The target is 5-formyltetrahydrofolate cyclo-ligase, an enzyme of folate metabolism, from the Bacteroidota/Chlorobiota group. The binding site is a largely helical patch of its surface, with a hydrophobic center and a charged rim. Every structure and outcome here comes from computation, and none has been measured in an experiment.

The target sequence is: MTTKEQMRKRMKELRESLSKRDVRERSQRVRENLLSLPEFFRAETVHTYVSSKNNEVDTHDVIRLLLKQKKRVVVPIADTGTKQMRHGEIFSLSELVPGSYGILEPKMYRPVSPRVLEVVVVPALAVDQKGNRLGFGAGFYDRFLRDLGIPSVALAYDFQVVDDVPSEETDVPVSFIVTESSIIKCRN

The starting design, a 65-residue minibinder, is: HRRRRRRSSLTSEEIRELRKIFSKLMSAFFKKIKKKGGGDNNKKAHKIERALYKFFYKILMALSQ

The predicted pose of the binder on its target:
């Protein structure tokens, strides 16, 4: 078993041990820290994952707040055949239905060019202070982030911040990490 | 008699305008502070900057209701 696979297994186990109350309370603190980040605050077009399973940091309230503030919200649509991510705009959480892998996706596809995005909020199983990120292993975000040139923000619980994430040449680090206790500006 | 309005709320354009004005002011102000100060002052400046962004976000939410 590779070091990445061992770390994924450990982080999935720690995350699954959280109660629903833990997820709610920790996600509220992560949300408060995210809202205070200037790079997030000033973005008018925000790309974000839609939290759906594995006790990941909740993004539903973030999405509601962004829409109430009249910002554009763009969500990923994964294409497993090509391993490419499509980007669809939503105007309400009620547009989201279960899609591939049980990941919520928009019922109607409204494509958005990556060129208009101003910040990307990404999921992670583990992160380190250099911005290295361990995802679920499909490489969707590494390919998506590679040439964007805009801030990326990983949302994570405090226990998901590790000393060193194994990294490869094709991995793309994030700009910021936001946890329930901290905002980390990553030097990369 | 016209119906009395209990509160006023900002339009979408007004909210976007205020966000831009605030962000521009904060960027200019804290850029000068961080450039003049050392490492420890930069940590304090970041902490204060984040607190001001959080506070202003709450004001915008209140004014938009």
């Amino acid at each position: 078993m590779t070091t990445k696979e061992q770390m994924r297994k450990r982080m999935k186990e720690l995350r699954e041990s959280l109660s629903k109350r833990d997820v709610r309370e920790r996600s509220q603190r992560v949300r408060e820290n995210l809202l205070s980040l200037p790079e997030f605050f000033r973005a008018e077009t925000v790309h974000t994952y839609v939290s759906s399973k594995n006790n990941e940091v909740d993004t539903h309230d973030v999405i509601r707040l962004l829409l109430k503030q009249k910002k554009r919200v763009v969500v990923p649509i994964a294409d497993t055949g090509t391993k490419q991510m499509r980007h669809g705009e939503i105007f309400s959480l009620s547009e989201l239905v279960p899609g591939s892998y049980g990941i919520l996706e928009p019922k109607m596809y409204r494509p958005v060019s990556p060129r208009v995005l101003e910040v990307v909020v990404v999921p992670a199983l583990a992160v380190d202070q250099k911005g290295n990120r361990l995802g679920f292993g499909a490489g969707f975000y590494d390919r998506f982030l590679r040439d964007l040139g805009i801030p990326s923000v990983a949302l994570a619980y405090d226990f998901q911040v590790v000393d060193d994430v194994p990294s490869e040449e094709t991995d793309v680090p994030v700009s910021f990490i936001v946890t329930e206790s901290s905002i980390i500006k990553c030097r990369n | 008699h016209r119906r009395r309005r209990r509160r006023s709320s900002l339009t979408s354009e007004e909210i976007r305008e205020l966000r831009k004005i605030f962000s521009k002011l904060m960027s200019a102000f804290f850029k000068k502070i961080k450039k003049k100060g050392g490492g420890d002052n930069n940590k304090k400046a970041h902490k204060i900057e984040r607190a001001l962004y959080k506070f202003f976000y709450k004001i915008l939410m209140a004014l938009s209701q």

The center of the site is the target's F41, with L35, P38 and L65 nearby. Around it lie E32, R42, E44 and the stretch from K68 to K71. The binder meets this surface with two helices, the first contributing R19 and F22, the second Y53, F56 and Y57. Each design is compared with the template, meaning the best design so far, and every change is made in the binder.

What happens with R19->F + Y57->W? The design is predicted to bind far more weakly. In the template, R19 in the first helix lies against the target's F41 and K71, forms a salt bridge with E44, and hydrogen-bonds to Q69, including its backbone. Y57 in the second helix touches L35, F41 and Q69. The new design has no reliable placement on the target. Phenylalanine cannot make arginine's polar bonds, and tryptophan may be too bulky, but either could be responsible.

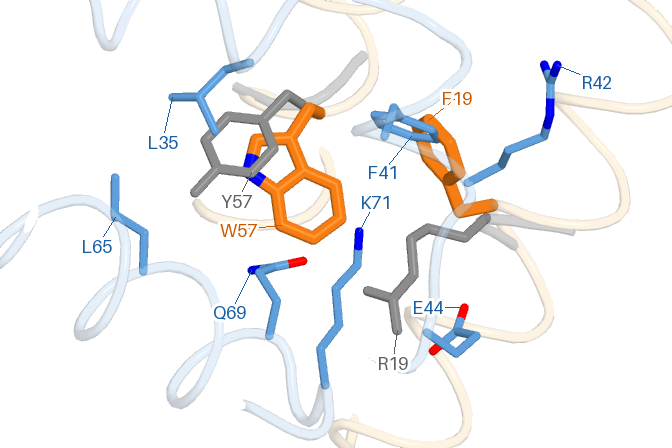
R19->F and Y57->W, laid onto the template's pose near the target's L35, F41, E44 and Q69, with old side chains gray, new ones orange and target residues blue. In every panel, a dashed line is a polar contact in that particular model; the text follows the consensus of the predictions, so the two can differ.

How does S12->K + R19->H + Y57->F + Q65->E fare? It is computed to be strongly unfavorable, and no dependable pose emerges. S12 had rested against the target's K70, so a lysine there may meet repulsion, while the binder's Q65 had only grazed K68. Histidine is shorter than arginine and mostly uncharged, so it probably cannot hold E44. The effect of removing Y57's hydroxyl cannot be separated from the rest.

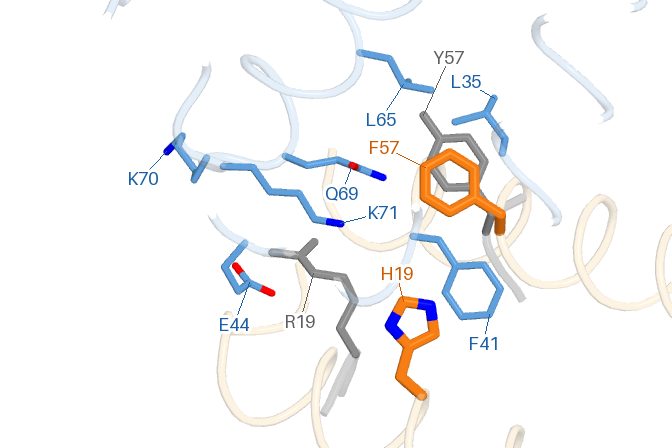
R19->H and Y57->F, with the target's L35, F41, E44 and Q69.

What about I15->M, in the first helix? This is expected to help. Isoleucine hardly reaches the target's Q69, whereas methionine settles against it, plausibly because its unbranched chain extends farther. The binder's S23 also comes into contact with R42. This design becomes the template.

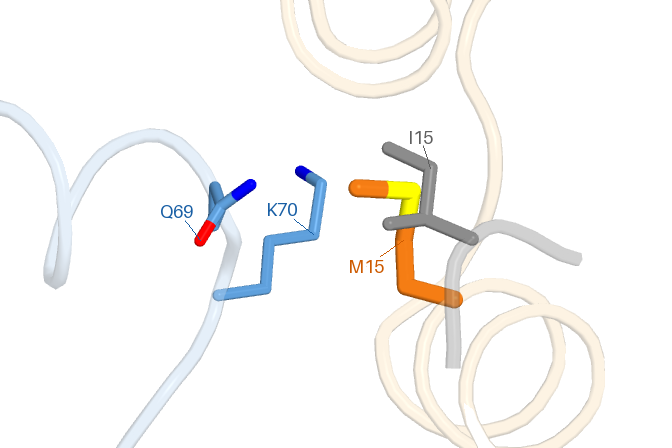
I15->M beside the target's Q69 and K70.

What does Y53->W do? Binding is predicted to be much worse. Y53, in the second helix, lies across the target's S36, P38 and F41, and with tryptophan the binder finds no convincing position. Since this is the only change, we can infer that aromatic character alone is insufficient here. The larger double ring probably does not fit.

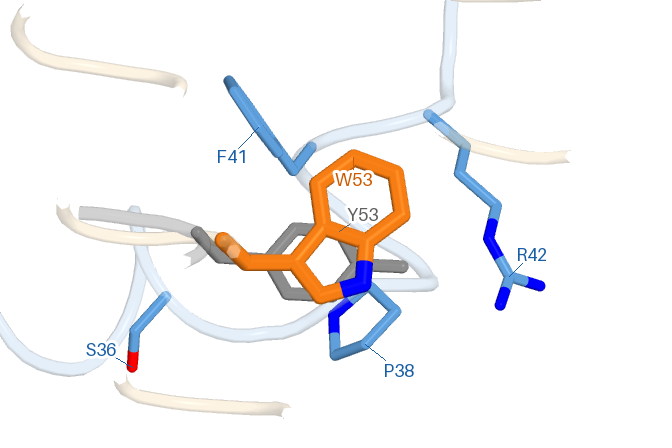
Y53->W with the target's S36, P38, F41 and R42.

Where does F56->K + Q65->E lead? The pair is expected to hurt a great deal, and the modelled complex becomes uncertain. F56 in the second helix had pressed against the target's F41, while Q65, at the binder's tip, had only brushed K68. Putting a charge beside the hydrophobic center is the likelier cause, though neither change is tested alone.

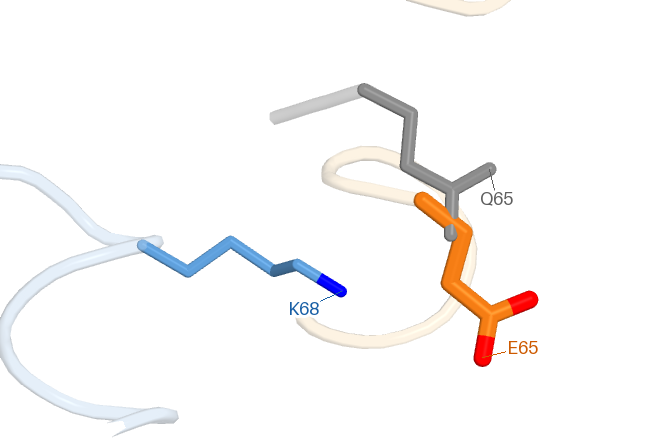
Q65->E near the target's K68.

How about S23->N? The design is predicted to bind more weakly. Serine, in the first helix, touches the target's R42, and asparagine touches both R42 and F41. The contacts do not explain the decline, but they do show that touching more of the target need not improve a prediction.

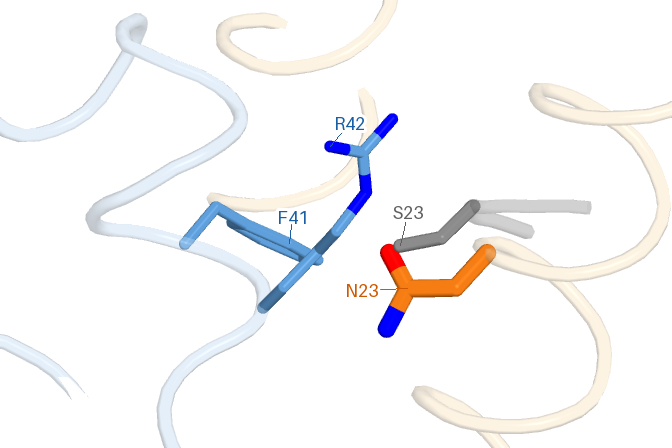
S23->N with the target's F41 and R42.

What comes of L10->E, in the loop before the first helix? It is computed to be unfavorable. Leucine makes glancing contact with the target's K70. Glutamate could in principle pair with that lysine, yet it holds no lasting contact with the target, and the binder's M15 loses its contact with Q69. Leucine may help position the start of the helix.

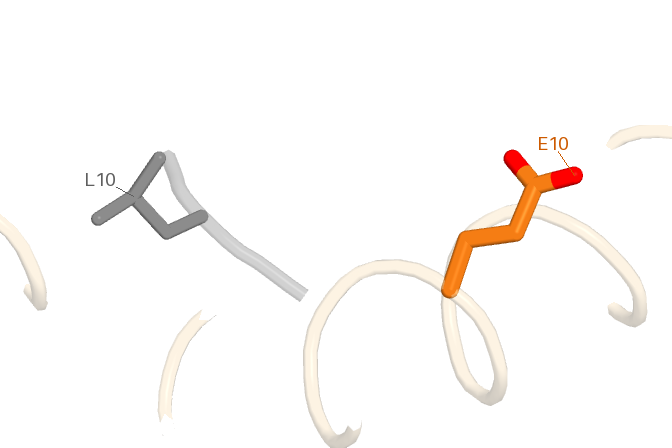
L10->E, with the old binder laid onto the new pose and no target residue close enough to be drawn.

And M15->Q + L60->F? This design is predicted to bind worse. Methionine's steady contact with the target's Q69 gives way to a glutamine that only skims K68, Q69 and K70. In the second helix, position 60 touches F41 as either leucine or phenylalanine. The looser fit suggests that position 15 prefers a nonpolar side chain, although the added bulk at 60 may contribute.

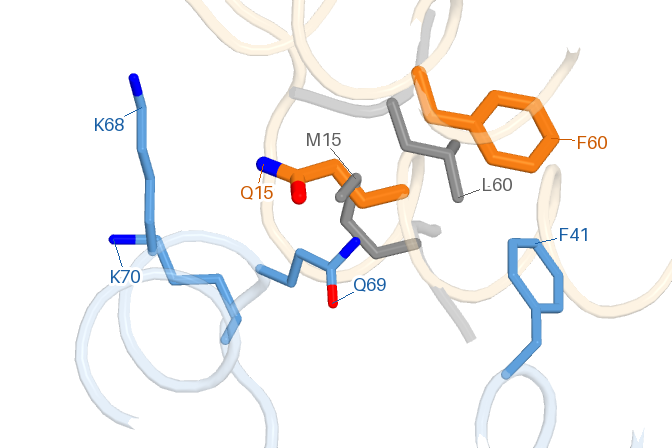
M15->Q and L60->F with the target's F41, K68, Q69 and K70.

What does Y57->F do by itself? It is predicted to bind more tightly. In the current template, tyrosine contacts the target's L35, L65 and Q69, and phenylalanine keeps these while also reaching F41. The binder's K58 gains a salt bridge with E32. Without the hydroxyl, the ring probably sits more comfortably in this hydrophobic hollow. The same change appeared in the second design, so that design's poor showing likely came from its other changes. F57 joins the template.

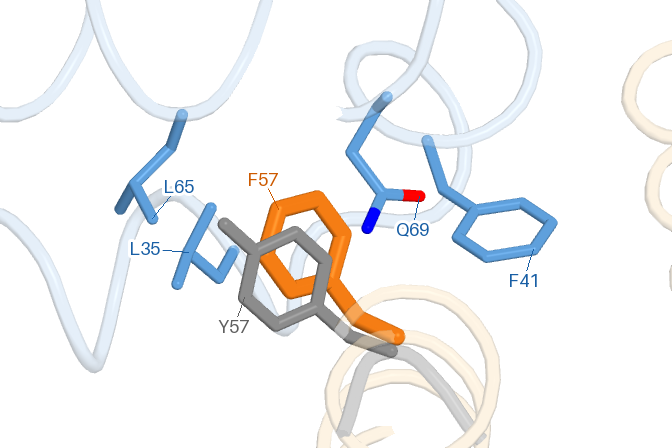
Y57->F among the target's L35, F41, L65 and Q69.

How does R16->K + E49->A + Y53->R + L60->F turn out? The combination is expected to hurt severely, leaving no trustworthy pose. In the template, R16 lies against the target's E44, E49 just grazes P38, and Y53 covers S36, P38 and F41. Replacing that ring with a flexible, charged arginine is a reasonable suspect, given the result with tryptophan. Still, the other changes, including the larger residue at 60, may share the blame.

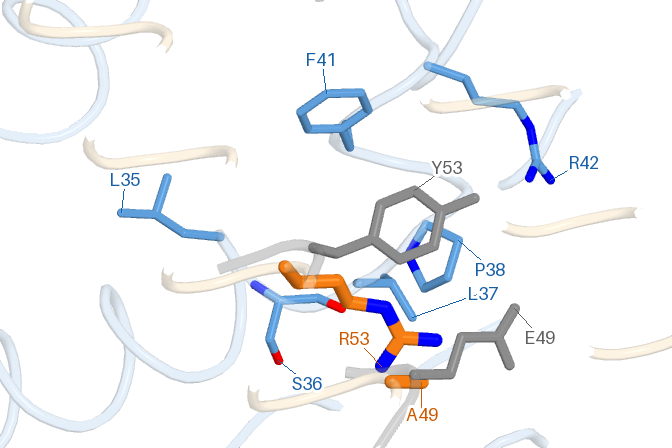
Y53->R and E49->A, laid onto the template's pose near the target's S36, P38 and F41.

What follows from K58->Y + M61->L, both in the second helix? Together they are computed to be favorable. K58 gives up its salt bridge with the target's E32, but tyrosine hydrogen-bonds to that glutamate and lies against both it and L35. Leucine at 61 keeps methionine's contacts with L65 and Q69 and adds K68. Broader nonpolar contact seems to outweigh the lost charge pair, though the credit cannot be divided. Both changes are carried forward.

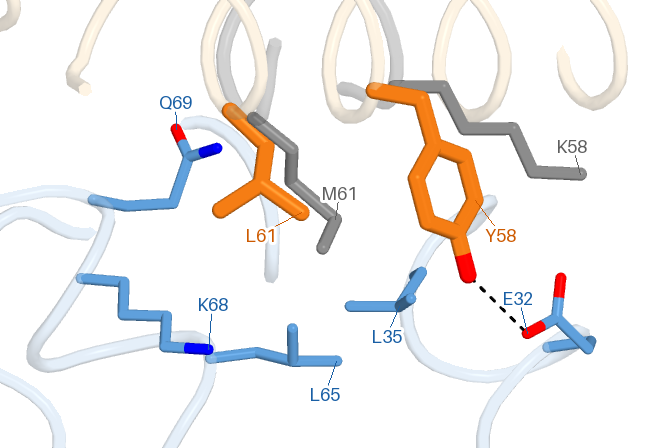
K58->Y and M61->L with the target's E32, L35, L65, K68 and Q69.

What about R19->A + R50->N + K54->L + F56->R? The design is predicted to bind far worse, and its placement is unresolved. Alanine cannot sustain R19's bonds to the target's E44 and Q69. R50 had touched S36 and I183, and K54 had lain along L35 and S36 while forming a salt bridge with E32. Position 56 again brings a charge toward F41. With so much disturbed, no single cause can be assigned.

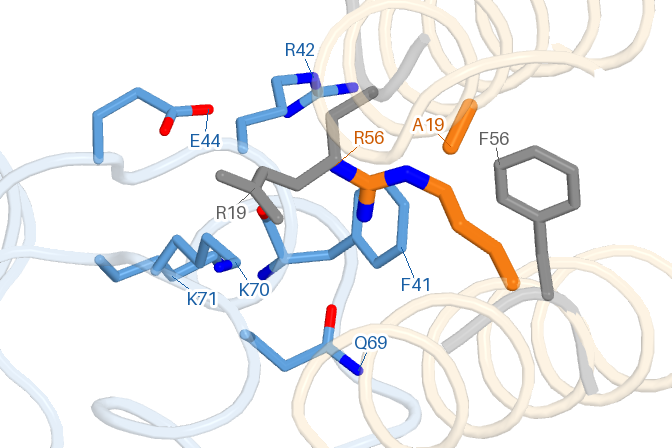
R19->A and F56->R, laid onto the template's pose near the target's F41, E44 and Q69.

How does S12->A + M15->L + S23->D + R50->F compare? It is predicted to bind better. Aspartate at 23 forms a salt bridge with the target's R42, which neither serine nor asparagine did. Phenylalanine at 50 keeps arginine's contacts with S36 and I183 and adds P38, a natural partner for an aromatic ring. Alanine at 12 stays against K70, leucine at 15 shifts from Q69 to K70, and the backbone of the binder's L10 gains a hydrogen bond to K70. Any of these may contribute, and all four changes enter the template.

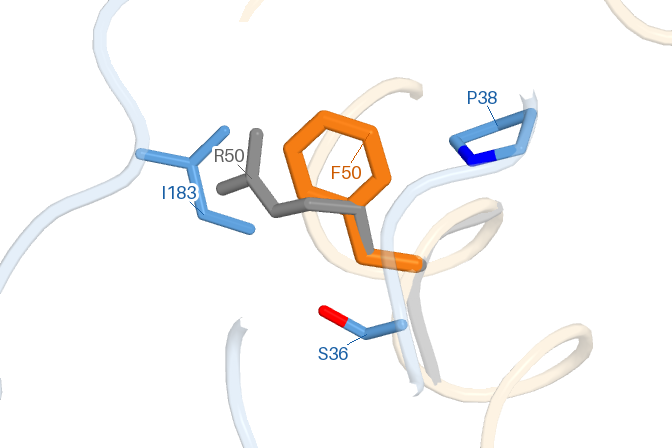
R50->F with the target's S36, P38 and I183.

Where does R19->Y + D23->E + F57->R + S64->L take us? It is computed to be highly unfavorable, with no credible bound arrangement. Tyrosine lacks the charge that pairs R19 with the target's E44. Glutamate keeps D23's charge but alters its reach toward R42. Arginine puts a charge where F57 sat among L35, F41 and L65, and leucine lacks the hydroxyl with which S64 can bond to the backbone of K68. Positions 19 and 57 look the most costly, but that is an inference.

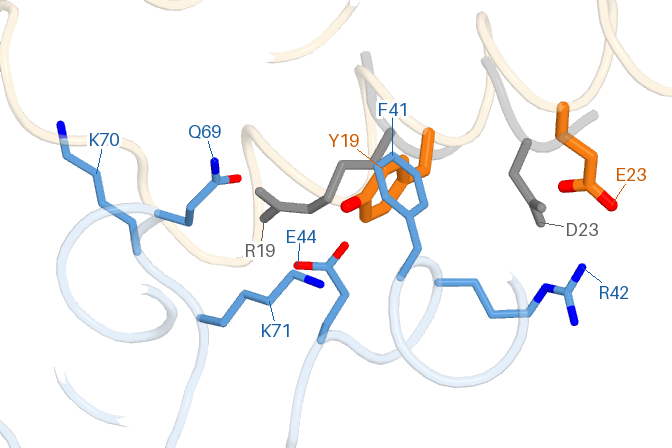
R19->Y and D23->E, laid onto the template's pose near the target's F41, R42, E44 and Q69.

What does F56->L do? Predicted binding is essentially unchanged. Leucine rests against the target's F41 as phenylalanine did, and the binder's L60 comes back into contact with that ring. Position 56 thus seems to need a hydrophobic side chain, though not necessarily an aromatic one. The template keeps F56.

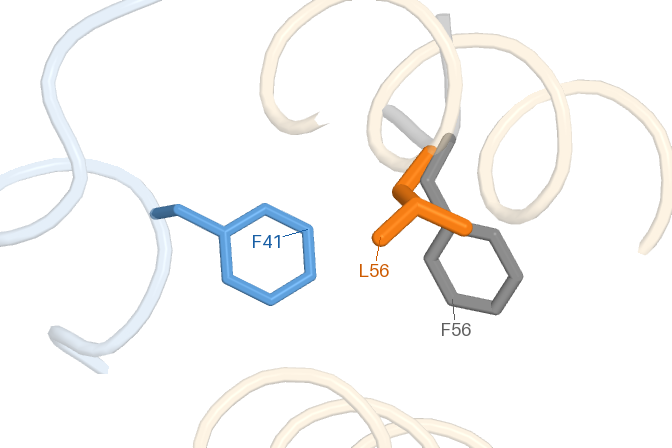
F56->L beside the target's F41.

The best design overall carries S12->A + I15->L + S23->D + R50->F + Y57->F + K58->Y + M61->L. It is predicted to bind far better than the starting design, and its interface is modelled with confidence.

Its sequence is: HRRRRRRSSLTAEELRELRKIFDKLMSAFFKKIKKKGGGDNNKKAHKIEFALYKFFFYILLALSQ

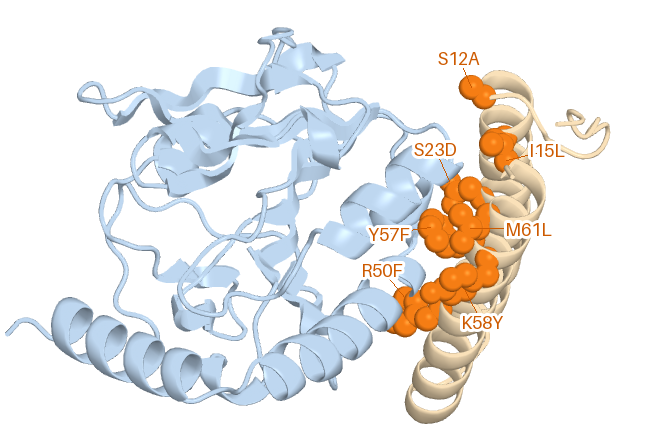
The final complex, with the target pale blue, the binder pale orange and the side chains that differ from the start as orange spheres.

What, then, does this target want from a binder? The predictions favor a hydrophobic cover over its F41, supplied by the binder's F22, Y53, F56 and F57. Position 53 does well as tyrosine, 57 prefers phenylalanine to tyrosine, and 56 accepts phenylalanine or leucine. The best design extends this cover with F50 against the target's P38 and I183, Y58 against E32 and L35, L61 against L65, and small or nonpolar residues at 12 and 15 beside K70.

At the rim, the predictions favor matched charges: the binder's R19 with the target's E44, D23 with R42, and K54 with E32. R19 also hydrogen-bonds to Q69, and every design that replaces it is predicted to bind far worse, although always alongside other changes. The predictions argue against tryptophan at 53, asparagine at 23 and glutamate at 10. Less directly, they also argue against glutamine at 15 and against charged side chains at 53, 56 or 57, where the binder meets the hydrophobic center.